# Residue swaps in a nanobody designed against Gar1

The target was the H/ACA RNA-protein complex protein Gar1 from Nitrososphaerota.

Target sequence: MSKLKRGPVFLGILLHNVGNEAVLKGKAVPRLGVKAYDEELNDVGYVTNIFGPVNSHFVAIKLTTDKKYPQGSKFYIME

Starting nanobody, numbered sequentially: QVQLQESGGGLVQAGGSLRLSCAASAALFRFNAMGWYRQAPGKERAAAAAASRGGNTLAADSVKGRFTISRDNAKNTVYLQMNSLKPEDTAVYYCAALRLTERPIEYWGQGTQVTVSS

Co-folded model of the target and the binder:
Amino acid sequence: MSKLKRGPVFLGILLHNVGNEAVLKGKAVPRLGVKAYDEELNDVGYVTNIFGPVNSHFVAIKLTTDKKYPQGSKFYIME
Amino acid sequence: QVQLQESGGGLVQAGGSLRLSCAASAALFRFNAMGWYRQAPGKERAAAAAASRGGNTLAADSVKGRFTISRDNAKNTVYLQMNSLKPEDTAVYYCAALRLTERPIEYWGQGTQVTVSS
């Protein structure tokens, strides 16, 4: 298994927003505070929380961008 | 049909600079993020820098401030400007085209050797 040193890593997909936080259905398990990126590698904010069951987790991102993202938008982290 | 061709590798003294180039097919370049990866002896291949289709760039912490990725849309070419080179930067450098999906798809060049002597 290769390490997460292969550049952009799929973080999850947007389920909904709560205020200025995006809640994702998670795929990767990030460190808190890491920057998050959209499909164009724009800096969109940072991870503030990881929660839910160990095998079906959610990720919260505090958005620091004015860009709006529809449900299903994909987000990435850079290792 | 899909082609990535690196050039510009070679031997350089520590503290020096080198510019790598990667020519891509128009389709591959247009529809993908572009990146540079490197594999040092005895280590796994690791990302060094990436540029989105829109021109946003990222660099790994180990090369931040020293390496700059850029894209020339007119030439379908991506570059890696490497400054302040260290012996630790010795590696085979690979150009990559990255389709950012839930399972990112990667297309690779054959690599170009960069050797930094002390």

All structures and changes in binding described here were predicted by a model, and none was measured.

## 1. L100I and E102G

In the binder's CDR3, Leu100 lay against Gar1 Pro8, Glu39, Leu41 and Tyr76, and Glu102 against Gar1 Phe10 and Lys74. Swapping both was computed to be unfavorable. The model could not place the variant reliably. Isoleucine's earlier branch point or the loss of the glutamate side chain may have spoiled the fit.

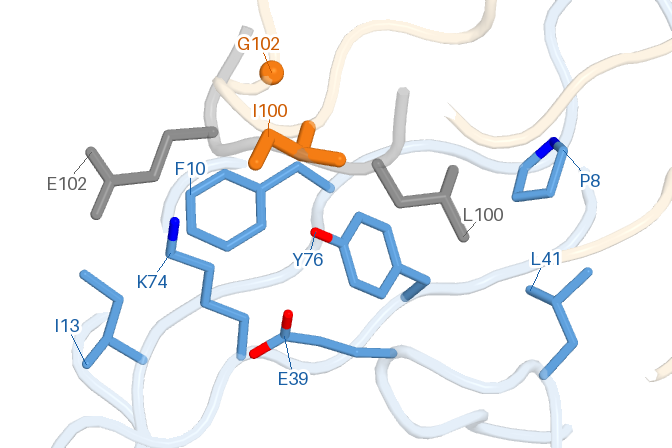
L100I and E102G, with old side chains gray, new ones orange, and target residues including Pro8, Phe10 and Tyr76 blue. Dashes in these pictures mark polar contacts in a single prediction; the text goes by what most predictions agree on, which may be fewer bonds.

## 2. L58D and E102R

Binder Leu58, in CDR2, touched Gar1 Tyr37, Leu41 and Met78, while binder Glu102 met Gar1 Phe10 and Lys74. This variant was less likely to bind, by the model. Its placement was uncertain, perhaps because aspartate brought charge to a hydrophobic patch and arginine faced a lysine.

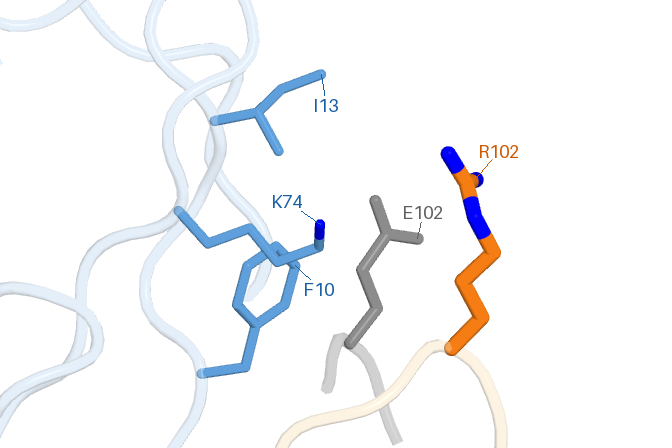
E102R overlaid on the earlier pose, near Gar1 Phe10, Ile13 and Lys74.

## 3. R53V and N56L

In CDR2, Arg53 formed a salt bridge with Gar1 Glu40, and Asn56 hydrogen-bonded to that residue's backbone and to Gar1 Asn42. The swaps were predicted to be damaging. No dependable complex emerged, possibly because hydrocarbon side chains cannot supply those polar links.

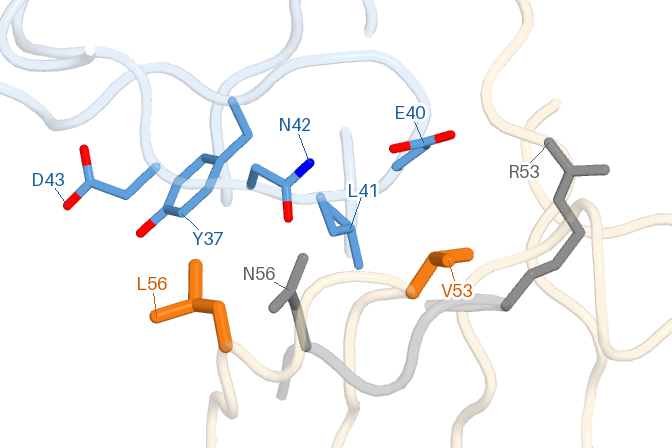
R53V and N56L beside Gar1 Glu40, Leu41 and Asn42.

## 4. A50D, S52T and P104E

Ser52 in CDR2 hydrogen-bonded to the backbone of Gar1 Glu40 and rested against Glu40 and Leu41. Binder Ala50 and Pro104 only grazed Gar1 Leu41 and Pro8, respectively. The combination was computed to be unfavorable. Its geometry stayed unresolved, though new acids beside nonpolar residues were a plausible cost.

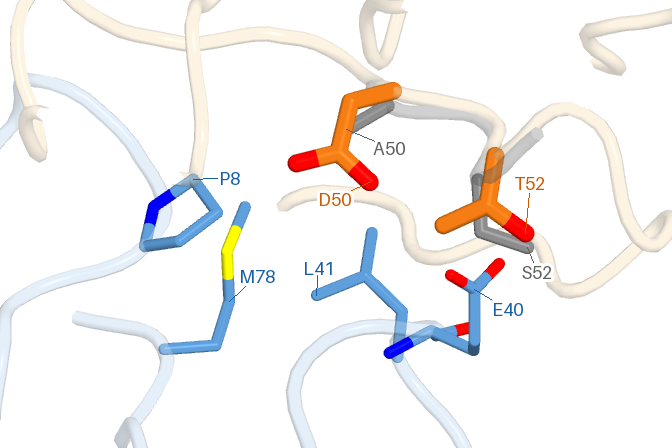
A50D and S52T overlaid on the earlier pose, with Gar1 Pro8, Glu40, Leu41 and Met78.

## 5. L100A

This swap shortened binder Leu100, which sat among Gar1 Pro8, Glu39, Leu41 and Tyr76. By the model, the variant was less likely to bind, and the starting nanobody remained the best design so far. No reliable arrangement was found. Alanine was probably too small to fill the site.

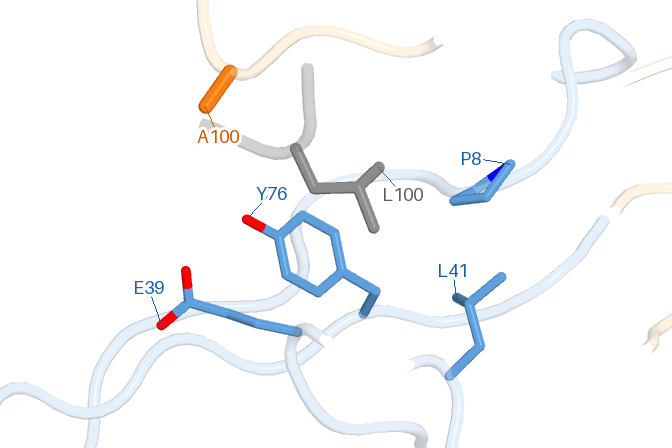
L100A overlaid on the earlier pose, among Gar1 Pro8, Glu39, Leu41 and Tyr76.

## 6. L100F

The same leucine, whose backbone also hydrogen-bonded to Gar1 Tyr76, became phenylalanine. The swap was predicted to be advantageous and was carried forward. Phe100 kept the leucine's contacts, and binder Pro104 settled against Gar1 Pro8 and Tyr76. The ring likely filled the site better, offering a flat face to proline and tyrosine.

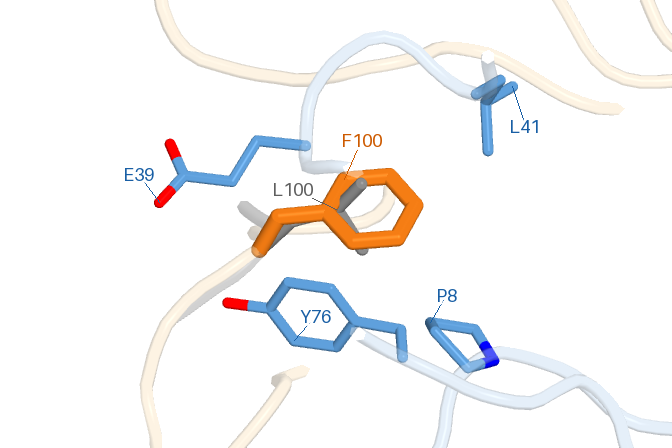
L100F among Gar1 Pro8, Glu39, Leu41 and Tyr76.

## 7. S52T, R53E and A59D

In the best design so far, Ser52 hydrogen-bonded to Gar1 Glu40, Arg53 only brushed that residue, and Ala59 skimmed Gar1 Leu4. These CDR2 swaps were computed to be strongly unfavorable. The variant could not be positioned with confidence. Added acids may have repelled Gar1's acidic loop, or threonine may have crowded it.

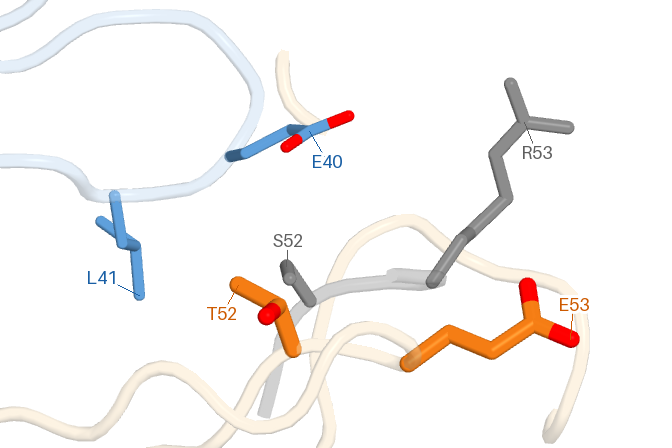
S52T and R53E near Gar1 Glu40 and Leu41.

## 8. L58F and T101G

Binder Leu58 now touched Gar1 Leu4 and Tyr37, and binder Thr101 hydrogen-bonded through its backbone to Gar1 Tyr76. The model made this variant much more likely to bind, and both swaps were kept.

The nanobody shifted. Its Phe58 met Gar1 Tyr37 and Met78, and its Ala47 gained a backbone hydrogen bond with Gar1 Glu79. Binder Gly101 retained the backbone bond to Gar1 Tyr76, while Phe100 lost its own. Either the larger ring or glycine's flexibility could have been responsible.

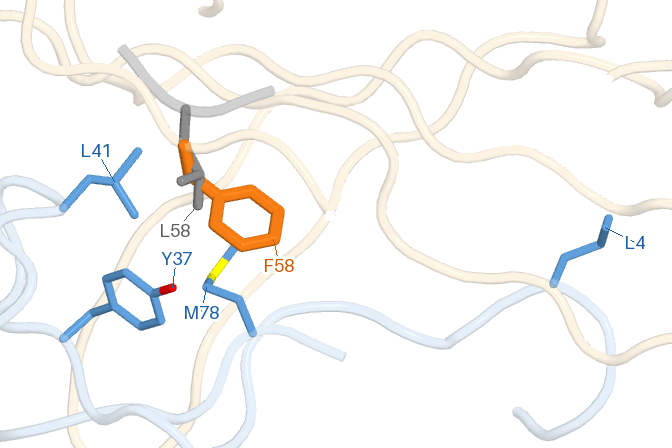
L58F beside Gar1 Leu4, Tyr37, Leu41 and Met78.

## 9. S52T and G54L

Binder Ser52 still held the backbone of Gar1 Glu40, a residue that binder Gly54 scarcely reached. The pair was predicted to be severely damaging. No trustworthy complex resulted, perhaps because this stretch of CDR2 had little room for bulk.

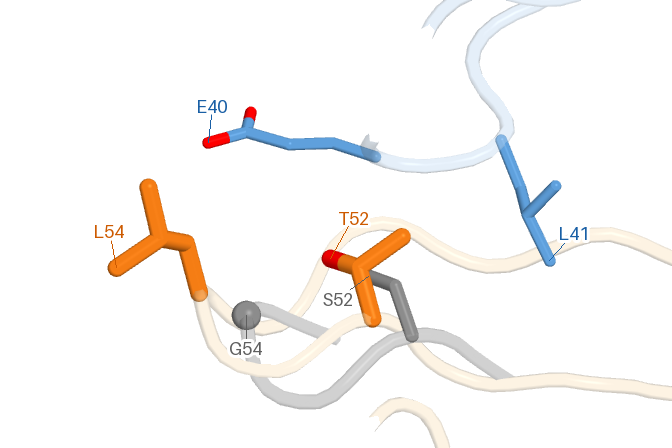
S52T and G54L next to Gar1 Glu40 and Leu41.

## 10. G54S and F58L

Binder Gly54 grazed Gar1 Glu40, and binder Phe58 lay on Gar1 Tyr37 and Met78. Together the swaps were computed to be highly unfavorable.

In a shifted pose, Ser54 hydrogen-bonded to Gar1 Glu40, and Leu58 touched Gar1 Leu4, Tyr37 and Leu41. Binder Ala47 lost its bond with Gar1 Glu79, and binder Trp108 left Gar1 Arg6. Those losses may have outweighed the new bonds.

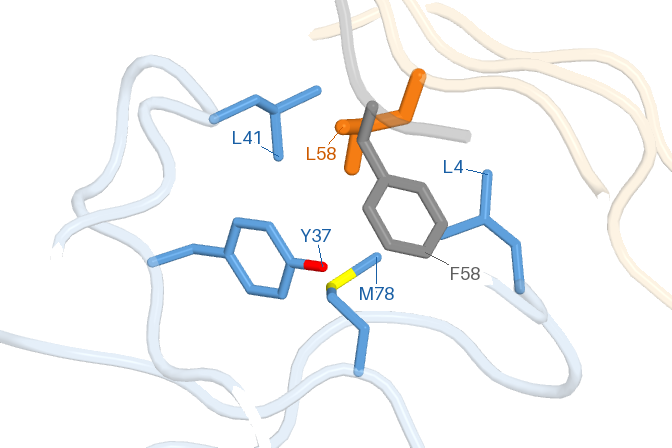
F58L with Gar1 Leu4, Tyr37, Leu41 and Met78.

## 11. G54S, F58L and E106I

The same two swaps were joined by one at CDR3 Glu106, which rested against Gar1 Gly7 and Pro8. Predicted to be advantageous, this variant became the best design so far.

The pose moved, with Ser54 again bonding to Gar1 Glu40 and Leu58 also reaching Gar1 Met1. Binder Arg53 gained a salt bridge with Gar1 Glu39, and binder Ala47 traded its backbone bond with Gar1 Glu79 for one with Lys5. Only E106I separated this variant from the previous one, so it made the difference here. Because Ile106 merely skimmed Gar1 Arg6 and Gly7, it probably acted indirectly, through how the nanobody was seated.

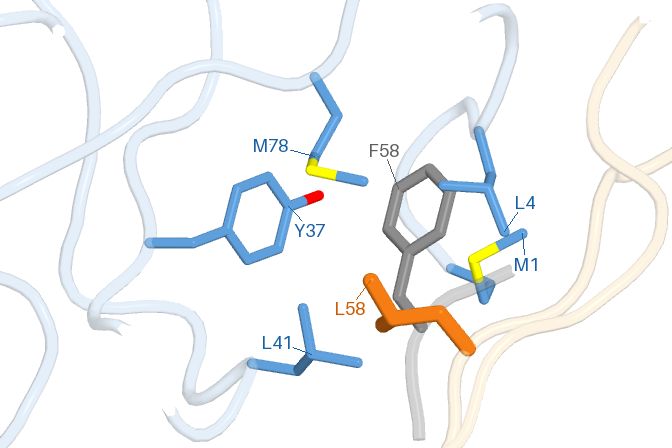
F58L with Gar1 Met1, Leu4, Tyr37, Leu41 and Met78.

## 12. F31L and I105K

Neither Phe31 in CDR1 nor Ile105 in CDR3 touched Gar1 consistently. The swaps were predicted to be tolerated, with no clear change, and were not kept. The new residues also made no lasting contact, which may explain the result, although binder Arg53 lost its salt bridges to Gar1 Glu39 and Glu40.

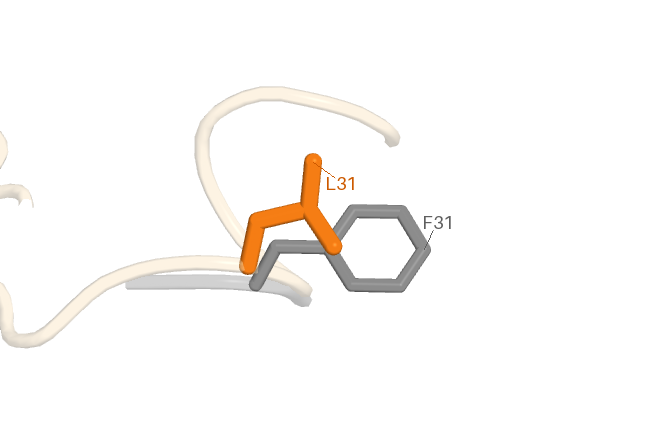
F31L, with no Gar1 residue close enough to draw.

## 13. F100M and G101S

Binder Phe100 contacted Gar1 Pro8, Glu39, Leu41 and Tyr76, and the Gly101 backbone bonded to that tyrosine. The variant was less likely to bind, by the model. Both new residues made backbone bonds to Gar1 Tyr76, but Met100 missed Gar1 Glu39 and Leu41, and binder Arg53 lost its salt bridges. Thinner packing or a stiffer loop may have been the cause.

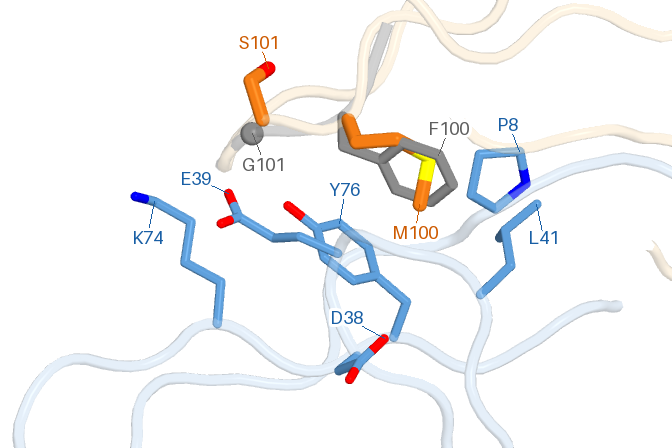
F100M and G101S near Gar1 Pro8, Glu39, Leu41 and Tyr76.

## 14. R53L and I106G

Binder Arg53 paired with Gar1 Glu39 and Glu40, while binder Ile106 lightly brushed Gar1 Arg6 and Gly7. Replacing both was predicted to be very damaging. The binding geometry was left uncertain. Removing a positive charge near the acidic loop may have mattered, as may loosening CDR3.

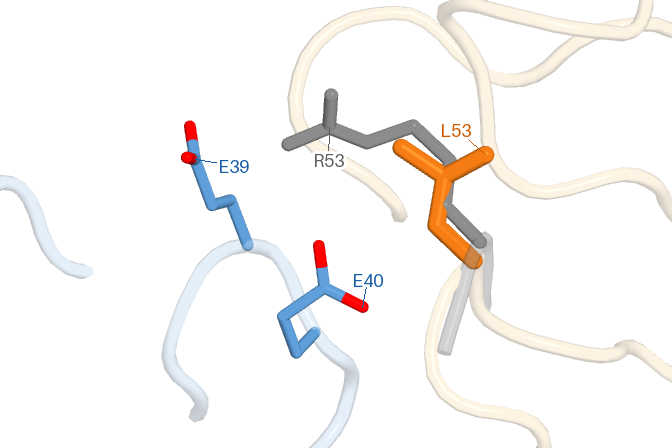
R53L overlaid on the earlier pose, beside Gar1 Glu39 and Glu40.

## 15. N56D, L58E and E102D

Binder Asn56 bonded to Gar1 Glu40 and Asn42, Leu58 touched Gar1 Met1, Leu4, Tyr37 and Leu41, and binder Glu102 met Gar1 Phe10 and Lys74. The model found this variant far less likely to bind. It could not be placed reliably, plausibly because one new acid faced the acidic loop and another a hydrophobic patch.

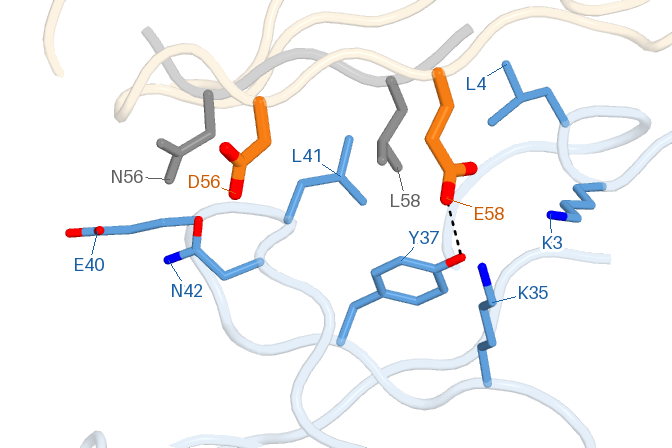
N56D and L58E near Gar1 Leu4, Tyr37, Glu40, Leu41 and Asn42.

## 16. R30S and I105K

Arg30 in CDR1 and Ile105 in CDR3 had no persistent contact with Gar1. The swaps were computed to be favorable and were kept.

Neither new residue engaged the target steadily. Elsewhere, binder Asn32 gained a hydrogen bond to the Gar1 Glu39 backbone, and binder Asn56 met Gar1 Leu41. Binder Ser52 lost its bond to the Gar1 Glu40 side chain, and Arg53 its bridge to Gar1 Glu39. These contacts did not clearly explain the gain.

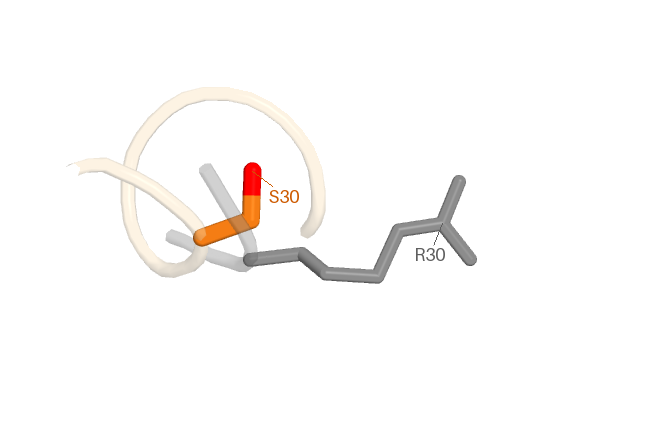
R30S, with no Gar1 residue close enough to draw.

## The resulting design

Variant 16 was the best overall and, by the model, much more likely to bind than the starting nanobody. It carried R30S, G54S, L100F, T101G, I105K and E106I, and its interface was predicted with confidence.

Final sequence: QVQLQESGGGLVQAGGSLRLSCAASAALFSFNAMGWYRQAPGKERAAAAAASRSGNTLAADSVKGRFTISRDNAKNTVYLQMNSLKPEDTAVYYCAALRFGERPKIYWGQGTQVTVSS

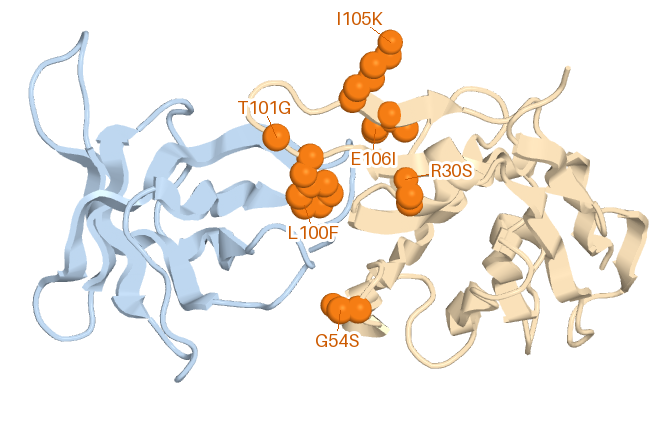
The final complex, with Gar1 pale blue, the nanobody pale orange, and side chains that differ from the start as orange spheres.

## What Gar1 wants from a binder

The predictions favored an aromatic ring at binder position 100, against Gar1 Pro8, Glu39, Leu41 and Tyr76. In single swaps, phenylalanine outdid leucine, which outdid alanine. Nearby, the final design used the Gly101 backbone, Glu102 and Pro104 to cover the strands around Gar1 Phe10 and Tyr76. Isoleucine was favored over glutamate at 106 in the one background that isolated it.

Facing Gar1's Glu39 to Asn42 loop, the favored design offered small polar Ser52 and Ser54, neutral Asn56 and positive Arg53. Binder position 58 stayed hydrophobic, as leucine or phenylalanine, against the patch around Gar1 Tyr37. The framework held Gar1's N-terminal segment through binder Tyr37, Glu44, Ala47 and Asp61.

The predictions disfavored every variant that added an acid to CDR2, replaced Arg53 or Glu102, or carried S52T. Those swaps always came with others, so their individual costs remained uncertain.